# Reading a nanobody interface against a bacterial cupin

The starting design is a nanobody that rests its binding loops (CDRs) and part of its framework against the strands and loops of a bacterial cupin type-2 domain-containing protein. All structures and binding effects described here are computed, not measured.

Target sequence: MLSVESITSLLISNNGREPGARTNWHTHPKGQVLLVLEGEGWYQEKGKTAQAIKKGDVVNIPDNVEHWHGASADHGLVHVAISNYQGEENVTWLSPVTEEEYDSVH

Starting nanobody, numbered sequentially rather than by an antibody scheme: QVQLVETGGGLVQAGGSLRLSCATSGFISSLSVMGWYRQAPGKERELVASISRGGKTHYADSVKGRFTISRDNAKNTISLEMNSLKPDDTAVYYCNIGDYNGWPTDNWGQGTQVTVSS

Predicted structure:
């Protein structure tokens, strides 16, 4: 659930990604919501088991949690991303997701 | 499409310094995060440092305290100052710009070779 403070600065994007594509590990100081429109993929928080995501799913990503998301190896992923700003900051990039890390979730 | 040109690499002795520069052109989102990556032969590309539009930085543990990333938004450039170089820093260095969702751009430059002799 978004707080009143979180509603004041939103960025909405529509992202289509090919099979195998994935983000870096990253954080959002004011969280992020993913709305999966098509396809299938993965969401994983650092230190936890990856969660499969598919058309119709909503992923609520808490503030400052290290995570990544991406398409499955076999299918693309299309999602909306909704992020809140803390000042001018909305994301911190960390390391790429390695092949070993990515392969471990399937 | 964003175009990325890396310069400043070369051969340097261990303990030496180099300054890399990345010129960016084309459409650059106001939400862009910029980063330096490196790739040694037979290894995956790894993040070395990143800097947000607001100036918040992140460094890989292996370079923390030795490397400094900076950006000049007016000139659309980012730099990596590398001090106390070690042979393990030998790699091709690339810059990249990503979006607020952590997705790097597909438009990688050719990179610049850094070779640190022992």
């Amino acid at each position: 659930m978004l707080s009143v403070e979180s509603i004041t600065s939103l960025l909405i994007s529509n992202n289509g990604r090919e099979p195998g594509a994935r983000t870096n590990w990253h954080t959002h100081p004011k969280g992020q919501v993913l709305l999966v429109l098509e396809g299938e993929g993965w969401y994983q928080e650092k230190g936890k088991t990856a969660q499969a995501i598919k058309k119709g799913d909503v992923v609520n990503i808490p503030d400052n949690v290290e995570h990544w998301h991406g398409a499955s190896a076999d299918h693309g992923l299309v999602h909306v991303a909704i992020s809140n700003y803390q000042g001018e900051e909305n994301v911190t990039w960390l390391s790429p997701v390695t092949e070993e890390e990515y392969d471990s979730v399937h | 499409q964003v175009q990325l040109v890396e310069t400043g690499g070369g051969l340097v002795q261990a303990g030496g310094s180099l300054r890399l520069s990345c010129a960016t052109s084309g459409f650059i989102s106001s939400l862009s995060v910029m980063g330096w990556y490196r790739q040694a032969p037979g290894k995956e590309r790894e993040l070395v440092a990143s800097i947000s539009r607001g100036g918040k930085t992140h460094y890989a543990d292996s370079v923390k305290g030795r490397f400094t990333i900076s950006r000049d938004n007016a000139k659309n450039t980012i730099s990596l100052e590398m001090n106390s170089l070690k042979p393990d820093d030998t790699a091709v260095y690339y810059c990249n710009i990503g979006d607020y969702n952590g997705w790097p751009t597909d438009n990688w430059g050719q990179g610049t070779q850094v070779t640190v002799s022992s």

Binder Val33, Tyr37 and Pro104 gather around target Trp93. In CDR3, Tyr100 lies against target Leu11, Ser83 and Asn90, while Trp103 covers a patch including target Arg17, Thr23 and His69. This design is the first running best, and substitutions carry forward only when a candidate replaces it.

## 1. Tyr100Ser

The binder is altered by Tyr100Ser, and its predicted grip stays about the same. Serine gives up tyrosine's packing and its hydrogen bond to the target Ala81 backbone, but bonds to target Asn90. Binder Asn101 settles against Ala81, perhaps helping to compensate. The starting design stays.

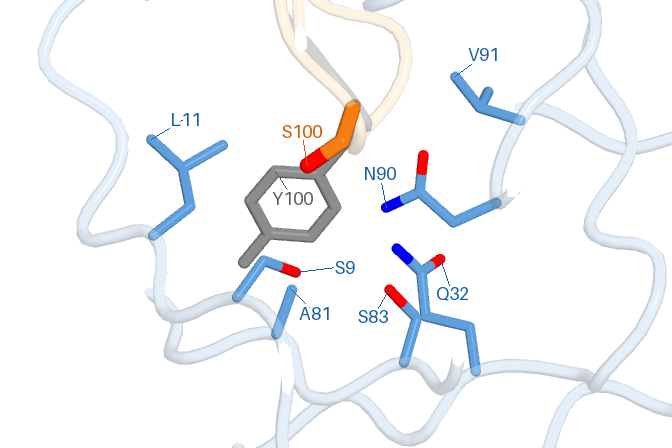
Tyr100Ser, with the old side chain gray, the new one orange, and target residues including Leu11, Ala81 and Asn90 blue. In every panel, a dashed line is a polar contact in that particular model; the text goes by what most predictions agree on, which may be fewer bonds.

## 2. Gly98Ile

Compared with the running best, Gly98Ile ranks far lower for predicted binding. This CDR3 glycine only grazes target Trp93. A branched side chain may crowd the loop or restrict its backbone, but the candidate has no reliable modelled placement to confirm this.

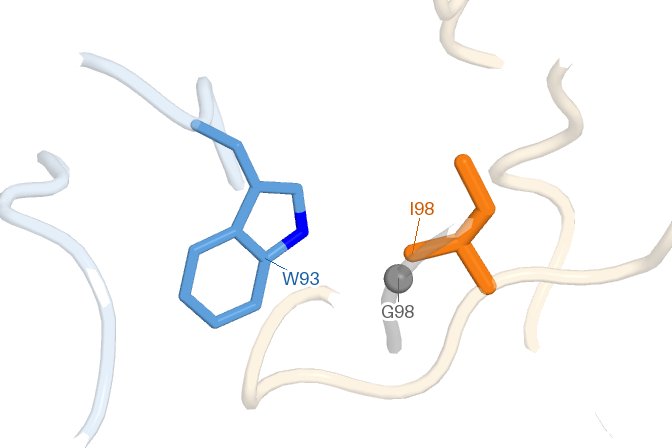
Gly98Ile beside target Trp93.

## 3. Gly102Glu/Trp103Asn

In the prediction, Gly102Glu/Trp103Asn seems to hurt binding badly. Binder Gly102 normally bonds backbone to backbone with target Asn24, and Trp103 supplies a broad ring that asparagine cannot match. The new contacts are uncertain, and either substitution could be responsible.

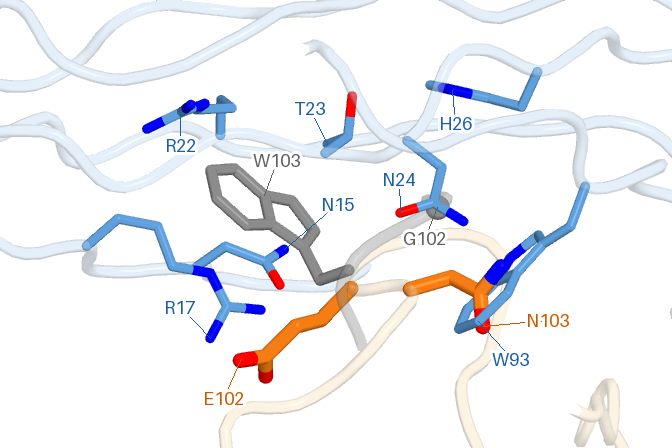
Gly102Glu/Trp103Asn laid onto the earlier pose, near target Arg17, Thr23 and Asn24.

## 4. Ser50Lys

Introduced into CDR2, Ser50Lys severely compromises predicted affinity. The small serine hydrogen-bonds to the backbone of target Trp93. A long, charged lysine probably cannot fit that space, although no dependable pose emerges.

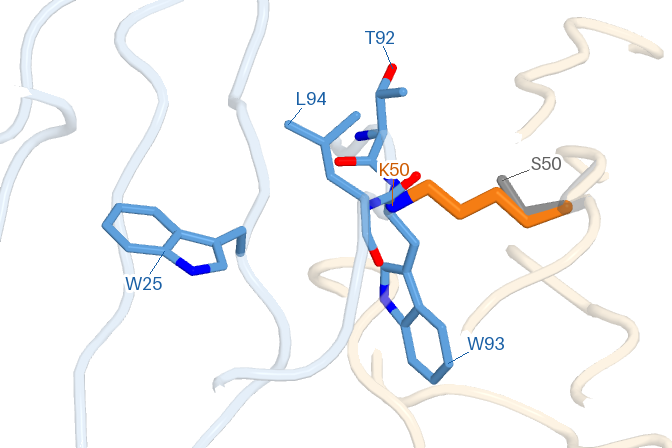
Ser50Lys laid onto the earlier pose, near target Trp93 and Leu94.

## 5. Gly98Arg/Tyr100Glu

Gly98Arg/Tyr100Glu leaves the modelled hold looser than that of the running best. It adds bulk near target Trp93 and replaces the ring against target Leu11 with a carboxylate. Charges may suit these nonpolar neighbours poorly, but the new arrangement is unresolved.

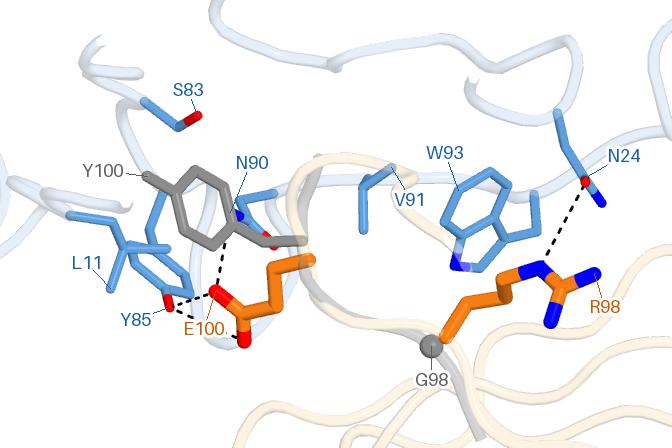
Gly98Arg/Tyr100Glu with target Leu11, Asn90 and Trp93.

## 6. Val33Phe/Trp103Gln

The binder receives Val33Phe/Trp103Gln, and its predicted grip loosens. Phenylalanine may overfill valine's place against target Trp93, while glutamine offers less surface to the patch around target Arg17. Neither effect is isolated, and the pose is uncertain.

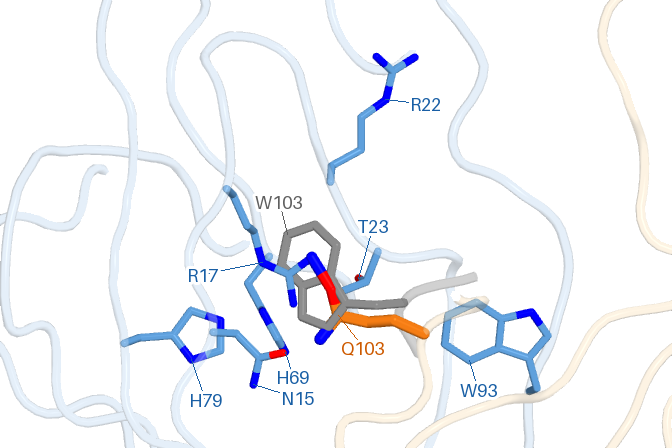
Trp103Gln with target Arg17, Thr23 and His69.

## 7. Lys56Arg/His58Asn/Gly98Arg/Tyr100Phe

Against the running best, Lys56Arg/His58Asn/Gly98Arg/Tyr100Phe ranks far lower for computed binding. The original residues meet target Thr92, Leu94, Trp93 and Leu11, respectively, and their replacements cannot be placed reliably. Losing Gly98 is a plausible cause, since replacing it alone is also damaging.

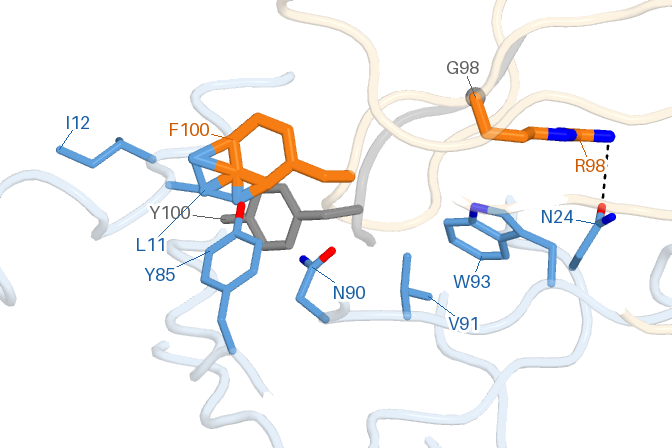
Gly98Arg/Tyr100Phe with target Leu11, Asn90 and Trp93.

## 8. Leu31Phe/Gly54Asn/Trp103Glu/Pro104Leu

Leu31Phe/Gly54Asn/Trp103Glu/Pro104Leu appears to harm predicted binding greatly. Binder Leu31 only brushes the target, but the Gly54 backbone bonds to target Glu89, and Trp103 and Pro104 provide CDR3 packing. Disrupted packing is a reasonable suspect, though there is no trustworthy pose to inspect.

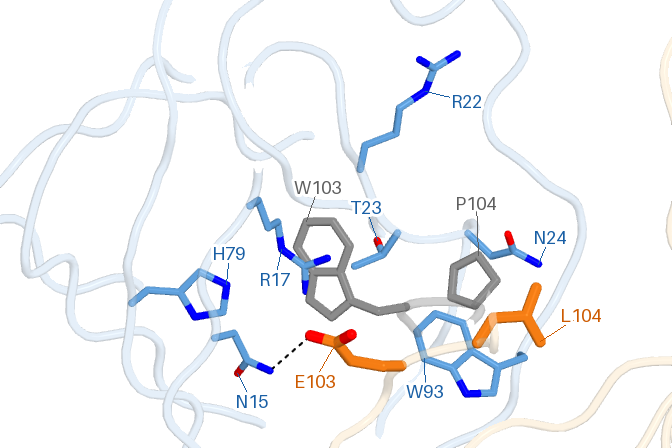
Trp103Glu/Pro104Leu with target Arg17, Thr23 and Trp93.

## 9. Ser30Gly/Tyr100Gly

Introducing Ser30Gly/Tyr100Gly improves predicted affinity, and this candidate becomes the running best. Binder position 30 has no persistent contact before or after. Gly100 only skims the surface that tyrosine covered, while binder Val33 gains packing with target Val91, and Asn101 with target Ala81. A more flexible CDR3 may let its neighbours settle, despite losing the backbone bond from binder Asp99 to target Trp93.

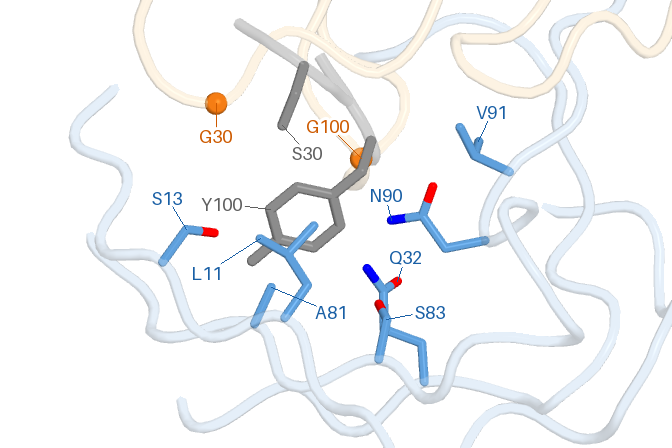
Ser30Gly/Tyr100Gly with target Leu11, Ala81 and Val91.

## 10. Ser52Asp

Ser52Asp leaves the predicted hold looser. This CDR2 serine hydrogen-bonds to target Glu89, whereas aspartate puts a negative charge beside that carboxylate. Exchanging a hydrogen bond for repulsion probably explains the loss.

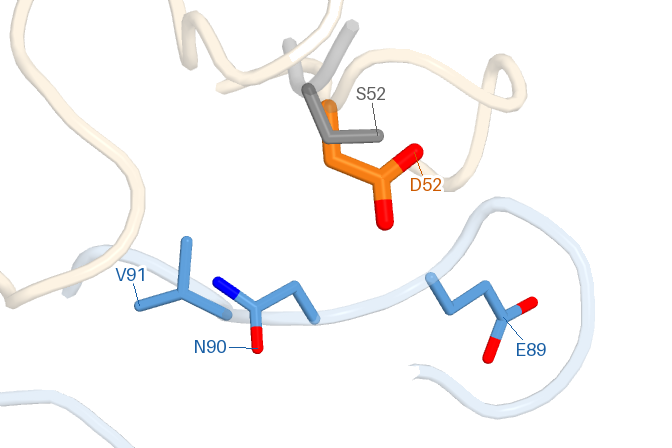
Ser52Asp beside target Glu89.

## 11. Val33Ile

CDR1 is altered by Val33Ile, tightening the modelled grip and giving a new running best. Isoleucine keeps valine's contacts with target Val91 and Trp93, and binder Leu47 now reaches Trp93 too. The extra carbon probably fills this hydrophobic junction better, outweighing losses such as the salt bridge from binder Asp99 to target Arg17.

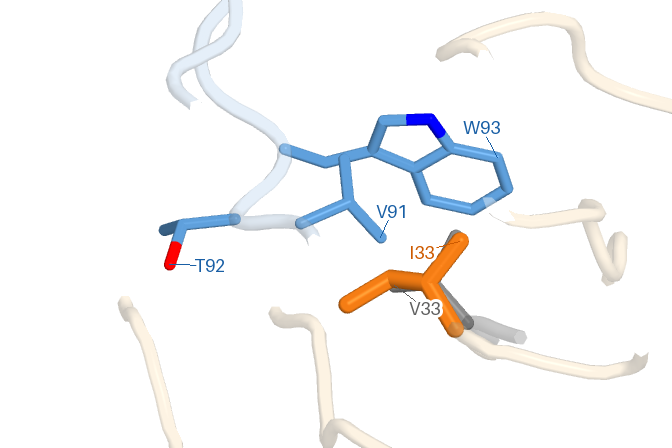
Val33Ile beside target Val91 and Trp93.

## 12. Ser32Gln/His58Tyr/Ile97Arg/Trp103His

Set beside the running best, Ser32Gln/His58Tyr/Ile97Arg/Trp103His ranks far lower for predicted binding. Beforehand, binder Ser32 bonds to target Tyr85 and Asn90, His58 meets target Leu94, and Ile97 grazes target Trp93. Histidine may be too small to replace Trp103's broad packing, but an uncertain pose and simultaneous changes leave the cause open.

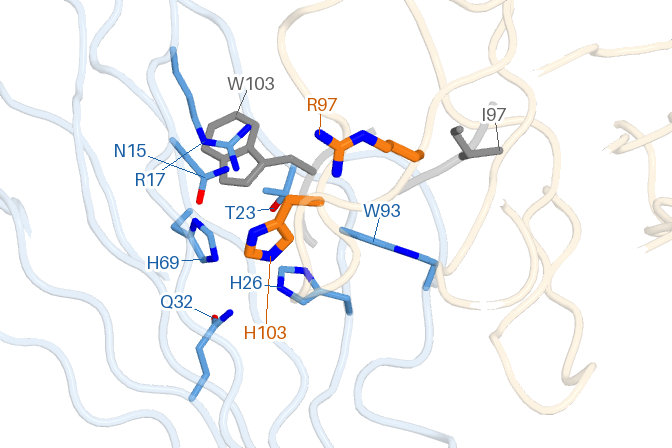
Ile97Arg/Trp103His with target Arg17, His69 and Trp93.

## 13. Leu31Phe/Arg53Pro/Asn96Met/Asn101Phe

As modelled, Leu31Phe/Arg53Pro/Asn96Met/Asn101Phe seems to hurt binding. Binder Pro53 loses arginine's packing against target Tyr85, which Phe31 scarcely reaches, and Phe101 loses asparagine's hydrogen bond to target Ser13. New packing by Met96 on target Trp93 and Phe101 on target Leu11 apparently does not compensate.

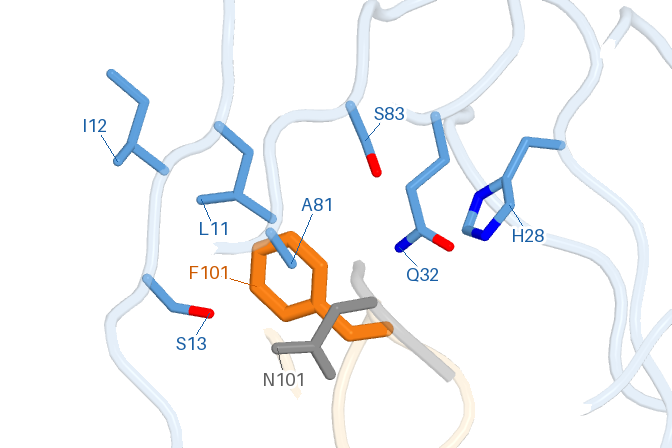
Asn101Phe with target Leu11, Ser13 and Ala81.

## 14. Trp103Gln/Asp106Thr

Placed in CDR3, Trp103Gln/Asp106Thr compromises computed affinity. Glutamine touches and hydrogen-bonds to target Arg17 but abandons the rest of tryptophan's patch, including a bond to target His79. Threonine loses aspartate's salt bridge to Arg17. Both losses could contribute.

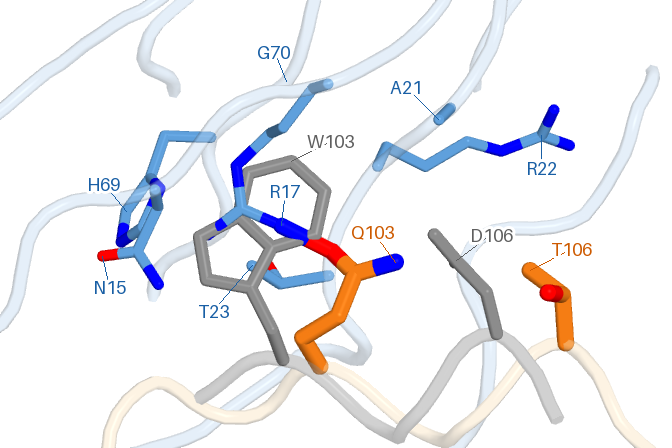
Trp103Gln/Asp106Thr with target Arg17, Thr23 and His69.

## 15. Ser32Asp

Ser32Asp makes the predicted hold tighter and joins the running best. Serine hydrogen-bonds to target Tyr85 and Asn90; aspartate keeps the Tyr85 bond and packs against both. Binder Asp99 also gains contact with target Leu11. A carboxylate probably suits these neutral hydrogen-bond donors better than the acidic neighbour facing binder position 52.

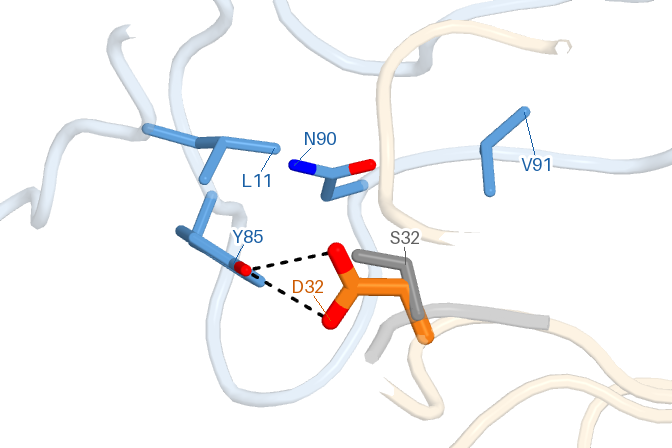
Ser32Asp beside target Tyr85 and Asn90.

## 16. Gly100Tyr

The binder is changed by Gly100Tyr, and its predicted grip loosens sharply. The restored ring lies against target Ser83 and Asn90, while binder Asp99 leaves target Leu11. This isolates glycine's value in the current background, where tyrosine may force a less favorable loop shape despite adding contacts of its own.

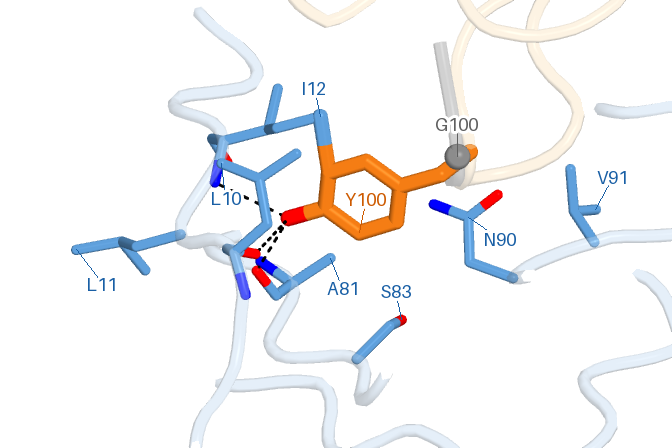
Gly100Tyr with target Leu11, Ser83 and Asn90.

## 17. Ile28Thr/His58Asn/Ile97His/Asp99Glu

Ile28Thr/His58Asn/Ile97His/Asp99Glu ranks above the running best for predicted binding and replaces it. Binder Asn58 trades packing against target Leu94 for a hydrogen bond to the target Trp93 backbone, and the Gly100 backbone gains a bond to target Ser83. Binder position 28 still has no lasting contact, 97 still grazes Trp93, and 99 still meets target Leu11. The new bonds may help, but no single substitution can take the credit.

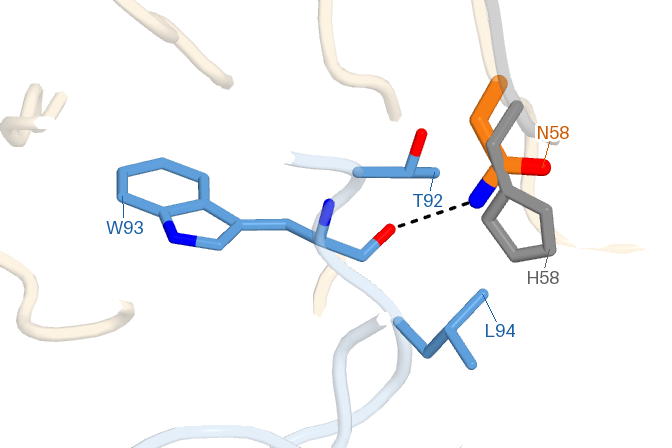
His58Asn beside target Trp93 and Leu94.

## 18. Glu99Asp/Gly100Pro

Glu99Asp/Gly100Pro seems to damage predicted binding severely. Binder Asp99 forms a salt bridge with target Arg17 in place of packing against target Leu11. Pro100 loses glycine's backbone bonds to target His28 and Ser83. Proline's rigidity and missing amide hydrogen offer a likely explanation, though its effect is not isolated.

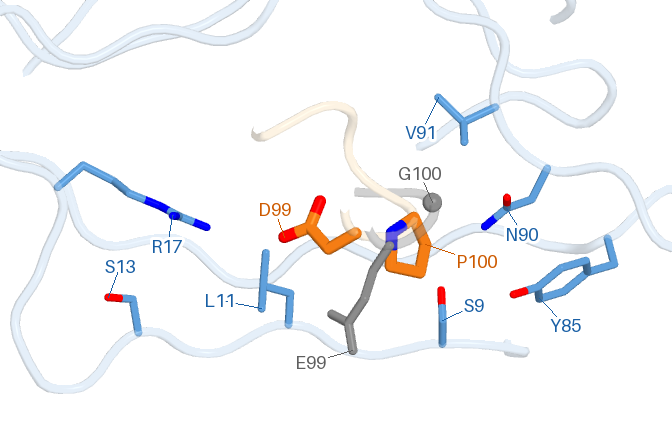
Glu99Asp/Gly100Pro with target Leu11, Arg17 and Asn90.

## 19. Ile33Ala/His97Ile

Introduced together, Ile33Ala/His97Ile lowers expected affinity. Alanine retains contact with target Trp93 but no longer reaches target Val91, and binder Asp32 loses its packing. Either residue at binder position 97 only brushes Trp93, so an underfilled position 33 is the likelier cause.

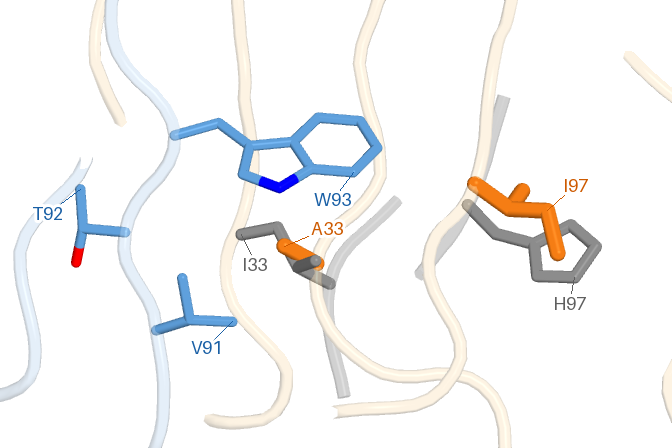
Ile33Ala/His97Ile with target Val91 and Trp93.

## The resulting design and what the target wants

Candidate 17 is the overall best, with far better predicted binding than the start and a confidently modelled interface. It carries Ile28Thr/Ser30Gly/Ser32Asp/Val33Ile/His58Asn/Ile97His/Asp99Glu/Tyr100Gly.

Final sequence: QVQLVETGGGLVQAGGSLRLSCATSGFTSGLDIMGWYRQAPGKERELVASISRGGKTNYADSVKGRFTISRDNAKNTISLEMNSLKPDDTAVYYCNHGEGNGWPTDNWGQGTQVTVSS

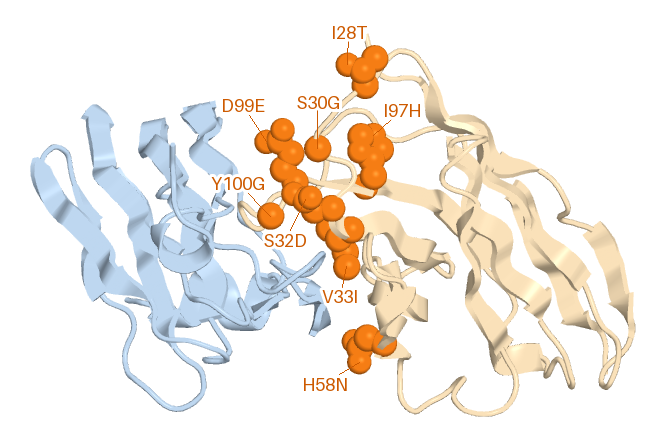
The final complex, with the target pale blue, the binder pale orange, and side chains that differ from the start as orange spheres.

The predictions favor hydrophobic packing around target Trp93, supplied by binder Ile33, Tyr37, Leu47 and Pro104, with isoleucine also reaching target Val91. They also favor keeping binder Trp103 across the patch around target Arg17: every candidate replacing it fares worse, although each carries other substitutions.

Around these anchors, the predictions favor glycine at binder positions 98 and 100, and polar side chains matched to their partners. These include a small serine at 50, aspartate at 32 facing target Tyr85 and Asn90, and a serine donor at 52 facing target Glu89. Asparagines at binder positions 58 and 101 add hydrogen bonds, though their individual value is untested.

The predictions disfavor bulk at binder positions 50 and 98, negative charge at 52, and a return to tyrosine at 100. Less directly, they argue against alanine or phenylalanine at 33 and against stiffening CDR3 with proline at 100.